# Binder edits against a bacterial NifU N-terminal domain protein

A tyrosine at the end of a target strand is the landmark of this site, which spans neighboring strands, loops and helices. The target is a bacterial NIF system FeS cluster assembly NifU N-terminal domain-containing protein.

Target sequence: MDLDPVTWFDEHFRNPRHAGSLPADDIDVGTGRVEDARSGDVTRLQVRIDKVSREILDARFKAYGCSFTIASASFITDLVIGRKMVSALAITLDEINEALSLPVTKRYCAELARDAMQLAVVDYETKQDAKAHVISEQNR

Starting 74-residue minibinder: SLRRKLAELLERLKEIFEKLQKEQRKKAEEEGDDDEDLGHIIFKDLMELLKKSDNEEYRAMAKEYDRLEKELKQ

Here is the predicted structure of the unmutated complex.
Amino acid sequence: MDLDPVTWFDEHFRNPRHAGSLPADDIDVGTGRVEDARSGDVTRLQVRIDKVSREILDARFKAYGCSFTIASASFITDLVIGRKMVSALAITLDEINEALSLPVTKRYCAELARDAMQLAVVDYETKQDAKAHVISEQNR
Amino acid sequence: SLRRKLAELLERLKEIFEKLQKEQRKKAEEEGDDDEDLGHIIFKDLMELLKKSDNEEYRAMAKEYDRLEKELKQ
Repeated sequence: MDLDPVTWFDEHFRNPRHAGSLPADDIDVGTGRVEDARSGDVTRLQVRIDKVSREILDARFKAYGCSFTIASASFITDLVIGRKMVSALAITLDEINEALSLPVTKRYCAELARDAMQLAVVDYETKQDAKAHVISEQNR
Repeated sequence: SLRRKLAELLERLKEIFEKLQKEQRKKAEEEGDDDEDLGHIIFKDLMELLKKSDNEEYRAMAKEYDRLEKELKQ
């Protein structure tokens, strides 16, 4: 068998996309952090979302775990940039598992990445709701 | 083949990566560092660490990985 070392998994592990951070205090940045209790793996994902278009303009990650945890976080950041936030929330675990050919025992890494992305979007929405409330109070 | 050699080496590097990731997190926790960056590394960081390691085998692994990757990209 020719063990092709260049798979989407290997590519995202060796050359992760968008590793790093966005300024968490920016009003248009949402942050999500998820830890898997059994493995101790952590995935933190940040998104910058345009208020008007509701598109994800940028995404960054930090992940602490095995190679599959890194690759899953890298893959989802690359996948969500340019999408509307509602489209990003519709990403399925099967999409990630199949694209990266994750072994059954490592499919929780895709769940960490997807859940972190969802929490990042929720964090963004919470910031928008809090701002809207403050503006409403000022205009009373 | 070169692809087989690279794949075998990459599997060993993935094992070392997970070990070093855990060690970096433990070290950061002991020093009381900011939780945001507790021990985060990526493959590039692993390769830099291996190249500077006191362990001769780790240095040799990093050099061999760079050689194989370069030859395969020809």

That tyrosine, Y64, meets the binder's first helix and the loop after it, while all three binder helices reach target R14. Every structure and outcome here is predicted by computation, and none is measured in the laboratory. Each mutant is made from and compared with the working design, the best one so far.

## Q21R and G39S

The mutant combining Q21R and G39S ranks far worse. Before the edits, Q21 in helix 1 lies against target Y64 and G65, and loop residue G39 grazes Y64. The mutant cannot be placed reliably on the target, so its contacts are unknown.

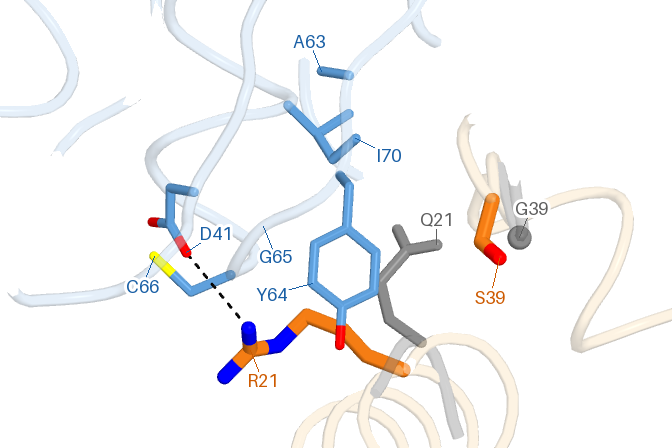
Q21R and G39S near target Y64, G65 and C66, with old side chains gray, new ones orange and target residues blue. Throughout, dashed lines are the polar contacts of just the one model drawn; the text goes by what most predictions agree on, which may be fewer bonds.

## Q21R

Alone, Q21R also ranks far worse, again without a dependable pose. This edit is therefore enough to cause a large drop, possibly because a long, charged side chain fits poorly beside target Y64 and G65.

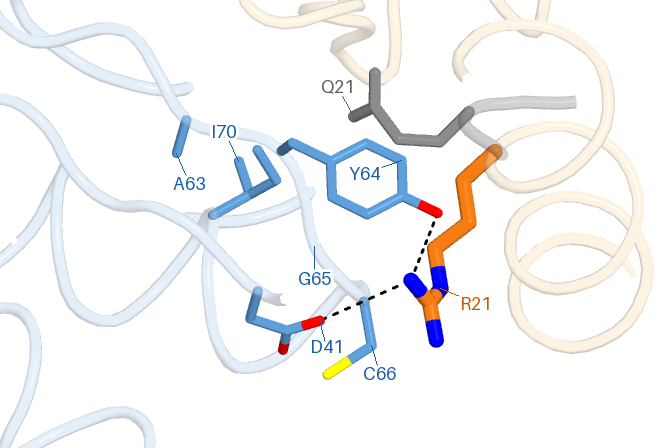
Q21R with target D41, Y64, G65 and C66.

## F17I and G39A

Pairing F17I with G39A ranks worse. F17 in helix 1 touches target F13 and I70, whereas isoleucine reaches only F13. A39 remains peripheral, and binder R25 trades packing against target Y64 for a salt bridge to target E35. Losing the ring's reach is a plausible cause, though neither edit is isolated.

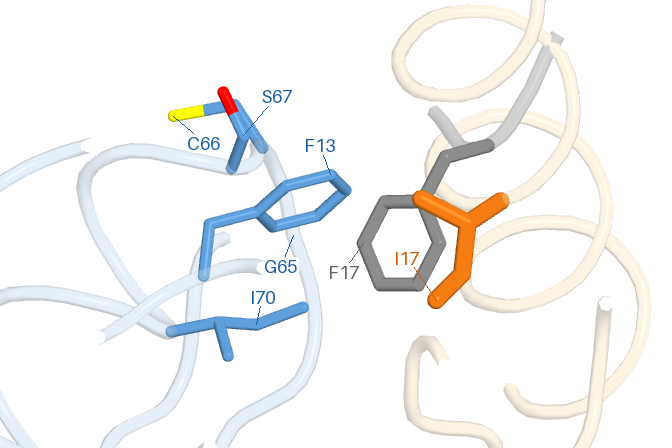
F17I with target F13, S67 and I70.

## K14R

K14R leaves the ranking about level and is not kept. At this helix 1 position, both side chains rest against target F9, F13 and S67 and form a salt bridge to D10, suggesting that either long, positive residue serves.

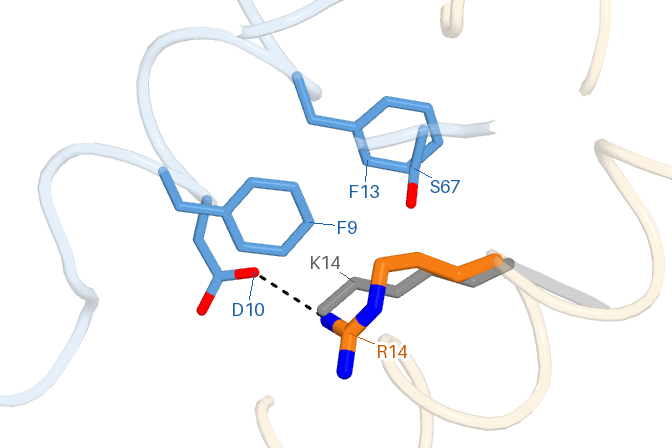
K14R with target F9, D10, F13 and S67.

## G39S

By itself, G39S ranks about the same, and glycine stays. Serine likewise only brushes target Y64, and a new salt bridge from binder R25 to target E35 brings no evident benefit.

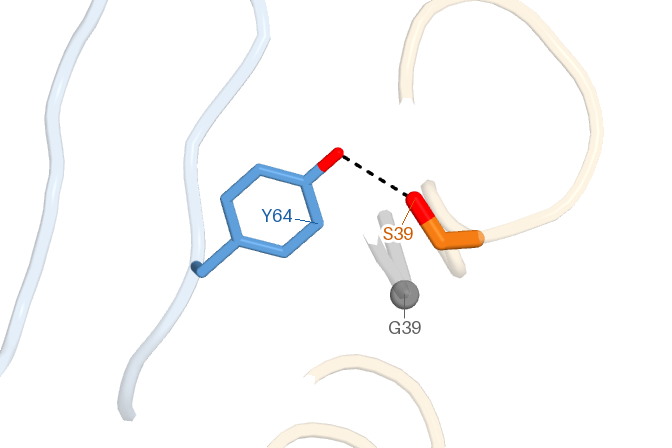
G39S with target Y64.

## E69V

With E69V the ranking is essentially unchanged, so the starting sequence remains the working design. Valine in helix 3 gives up the salt bridge to target R14, and binder R25 loses its hydrogen bond to the target G40 backbone. Both links appear dispensable here.

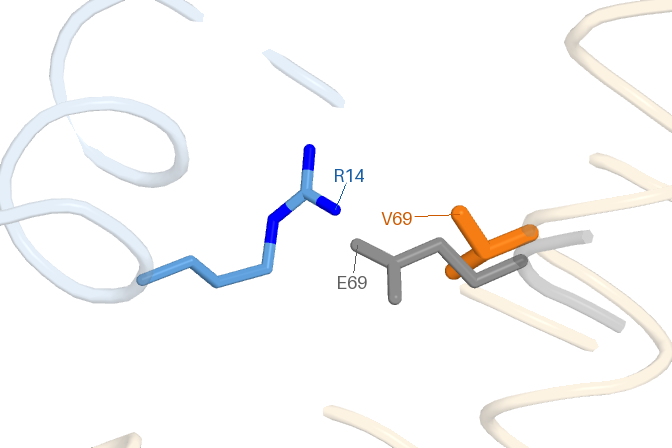
E69V with target R14.

## H40M

H40M ranks better and enters the working design. The loop histidine lies against target K62, A63 and Y64 and hydrogen-bonds to the A63 backbone. Methionine forgoes that bond and contacts F61, K62, A63 and I70, while binder L38 gains packing against target V42, K62 and A63. A flexible, nonpolar side chain probably suits this largely hydrophobic patch.

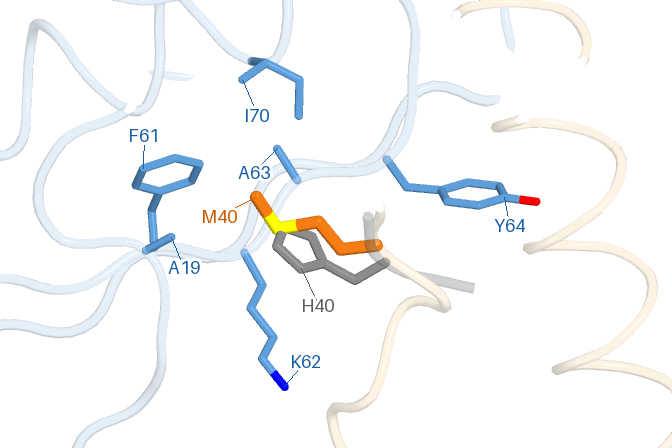
H40M with target F61, K62, A63, Y64 and I70.

## Q21R

Added alongside M40, Q21R ranks worse. Arginine retains glutamine's contacts with target Y64 and G65 and adds packing against C66, a hydrogen bond to Y64 and a salt bridge to target D41. These gains do not explain the decline.

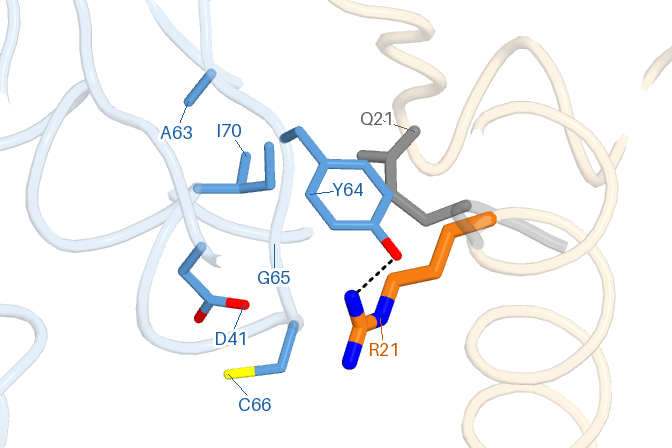
Q21R beside target D41, Y64, G65 and C66.

## Q21L

The Q21L mutant also ranks worse. Leucine touches target Y64 and G65 just as glutamine does, so the difference may lie in its branched shape or the missing polar amide.

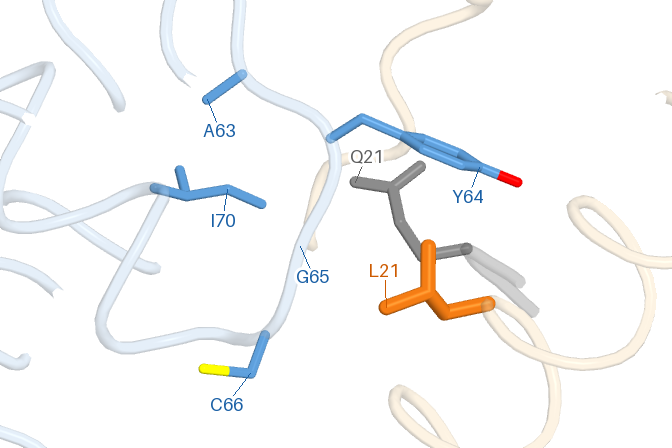
Q21L with target Y64 and G65.

## Q24Y and F43Y

Together, Q24Y and F43Y rank worse. Position 24 in helix 1 has no persistent target contact before or after, and either ring at position 43 in helix 2 meets target F13 and R14. The contacts offer no explanation, and neither edit can be singled out.

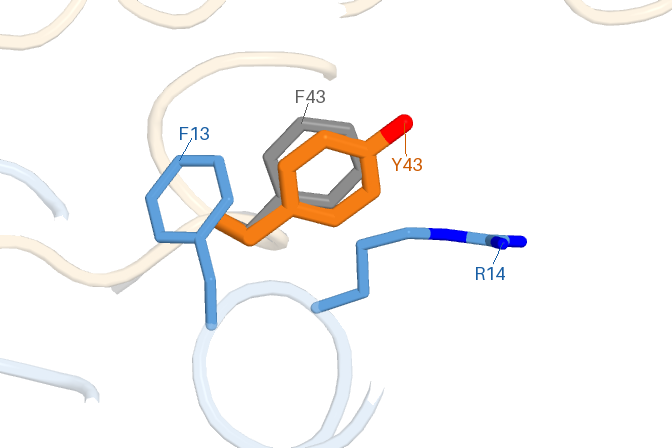
F43Y with target F13 and R14.

## K22L and E69A

The mutant carrying K22L and E69A ranks worse. Position 22 in helix 1 loses a backbone hydrogen bond to target Y64, position 69 loses its faint contact with target R14, and binder Y65 stops packing against that arginine. Changes at either site could contribute.

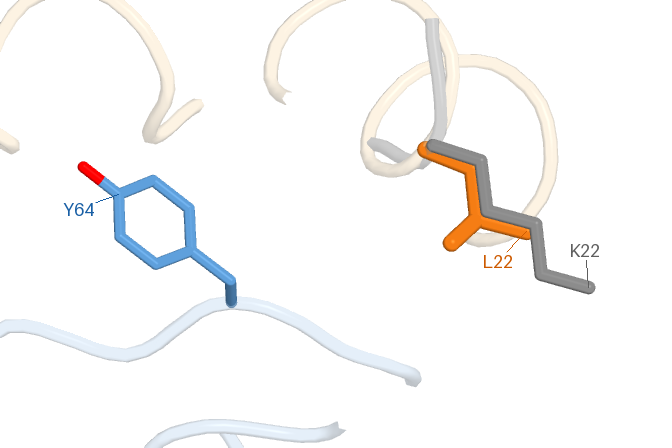
K22L with target Y64.

## D37V

D37V ranks better and joins M40 in the working design. The loop aspartate now only skims target K62, whereas valine settles against V42, K62, A63 and Y64, taking over the contacts of binder L38. Nonpolar coverage of these strands is a likely benefit. Elsewhere, binder Q21 gains a hydrogen bond to the target G65 backbone, binder D35 a salt bridge to target K62, and binder E36 a backbone hydrogen bond to target R33.

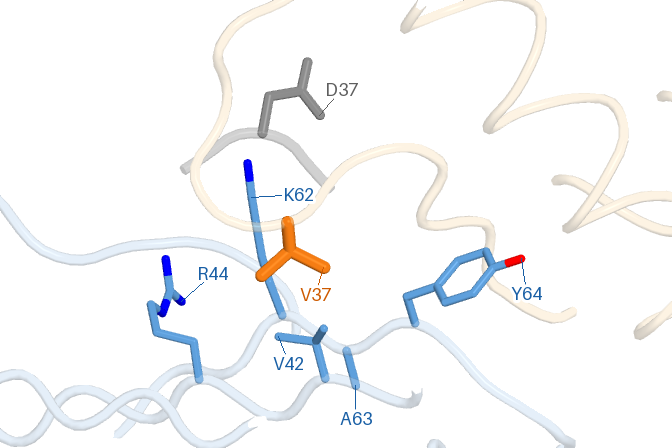
D37V with target V42, K62, A63 and Y64, the old binder laid onto the new pose.

## Q21R

With V37 in place, Q21R ranks far worse. Arginine again bonds to target D41 and Y64, but glutamine's hydrogen bond to the G65 backbone disappears, and binder F17 loses contact with target S67 and I70. The larger residue may disturb the fit of helix 1.

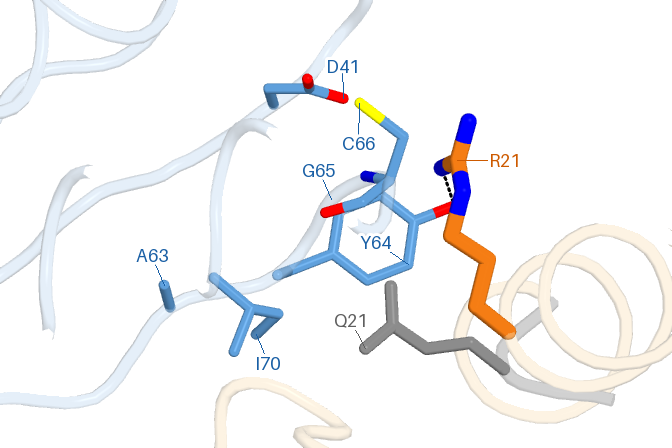
Q21R near target D41, Y64, G65 and I70.

## E36A

Shortening the loop glutamate through E36A makes the design rank far worse. E36 packs against target R44, forms a salt bridge with it and has a backbone hydrogen bond to R33, while alanine holds no lasting contact. Binder D35 switches from target K62 to R33, and binder V37 loses A63 and Y64, although M40 gains I70. The glutamate seems to help position the loop.

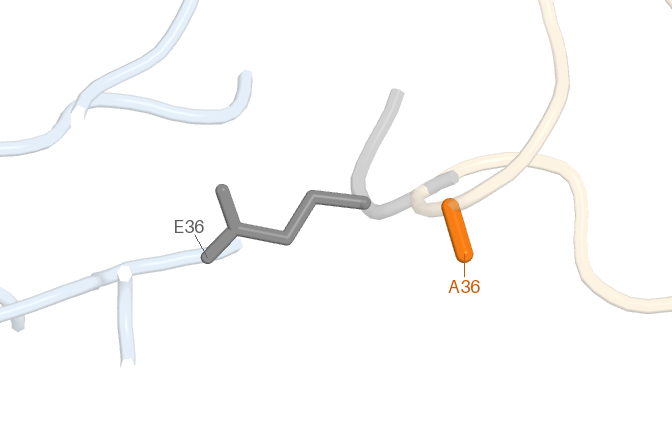
E36A with the old binder laid onto the new pose and no target residue near enough to draw.

## Q21D

Q21D ranks far worse. Aspartate still touches target Y64 and hydrogen-bonds to the G65 backbone, but binder D35 loses its salt bridge to K62, and binder E36 loses its R33 hydrogen bond and R44 packing. The added negative charge may unsettle the binder's acidic loop.

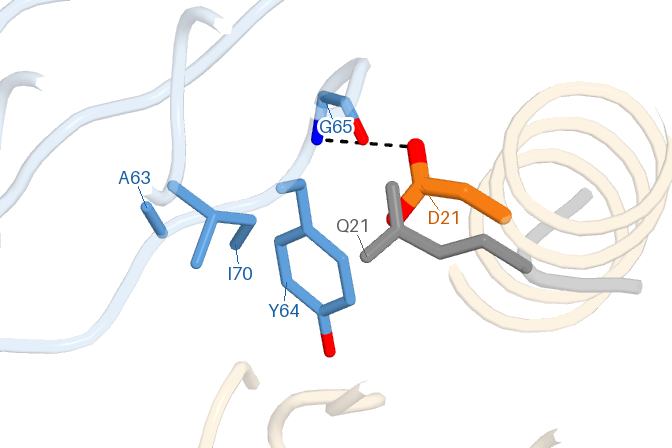
Q21D with target A63, Y64, G65 and I70.

## F43V

In helix 2, F43V yields a mutant that ranks far worse. Valine still meets target F13 and R14, and binder L6 gains contact with R14. However, binder K14 loses its salt bridge to target D10, F17 its packing against S67, and Y65 its hydrogen bond to R14. The bulkier phenylalanine may keep the surrounding helices seated.

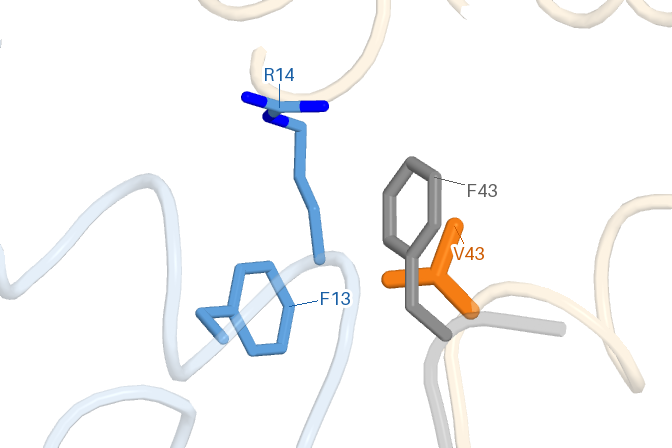
F43V with target F13 and R14.

## V37W and K70A

V37W combined with K70A ranks far better, and both are kept. Tryptophan preserves valine's contacts with target V42, K62, A63 and Y64 and extends to R44. Position 70 in helix 3 has no stable target contact in either form. Broader coverage by the indole ring is a plausible explanation, but no mutant separates the two edits.

Nearby, binder E36 exchanges its backbone hydrogen bond to target R33 for a salt bridge and gains a backbone hydrogen bond to Y64. Binder Q21 loses its bond to G65, binder D35 loses its bridge to K62, and binder R25 comes close to the similarly charged target R33.

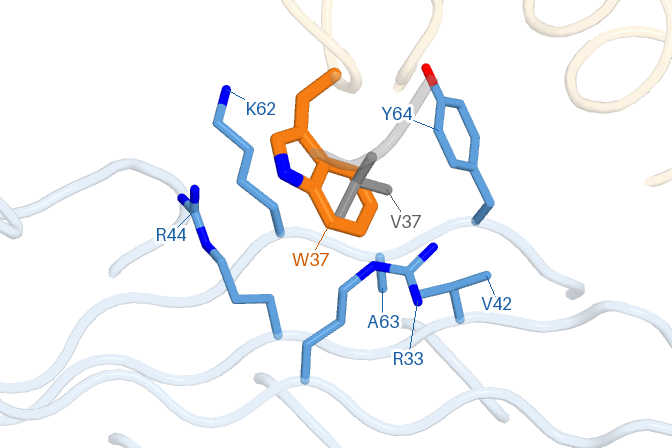
V37W with target R33, V42, R44, K62, A63 and Y64.

## D37W, H40M and K70A

The best design overall carries D37W, H40M and K70A relative to the start. It ranks far better than the starting design, and its interface is predicted with confidence.

Final sequence: SLRRKLAELLERLKEIFEKLQKEQRKKAEEEGDDDEWLGMIIFKDLMELLKKSDNEEYRAMAKEYDRLEAELKQ

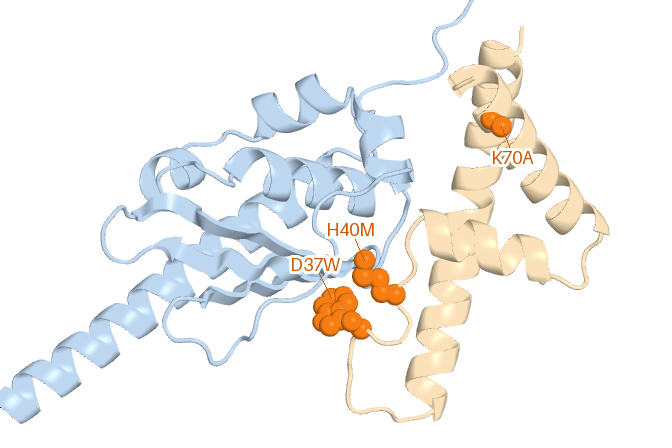
The final complex, with the target pale blue, the binder pale orange and side chains that differ from the start as orange spheres.

The predictions favor hydrophobic loop residues against the target's strands: a broad aromatic at binder position 37, covering target V42, R44 and K62 through Y64, and methionine at 40, reaching F61. They also favor glutamate over alanine at 36, near target R33 and R44. On the binder's helices, they support glutamine at 21 beside target Y64, phenylalanines at 17 and 43 around target F13, and either lysine or arginine at 14 opposite target D10. The evidence for W37 and F17 comes from paired edits.

Serine at binder position 39 and valine at 69 appear tolerated in the starting design. The predictions argue against trimming E36 or F43 and against arginine, leucine or aspartate at 21, even where the replacement makes additional modelled contacts.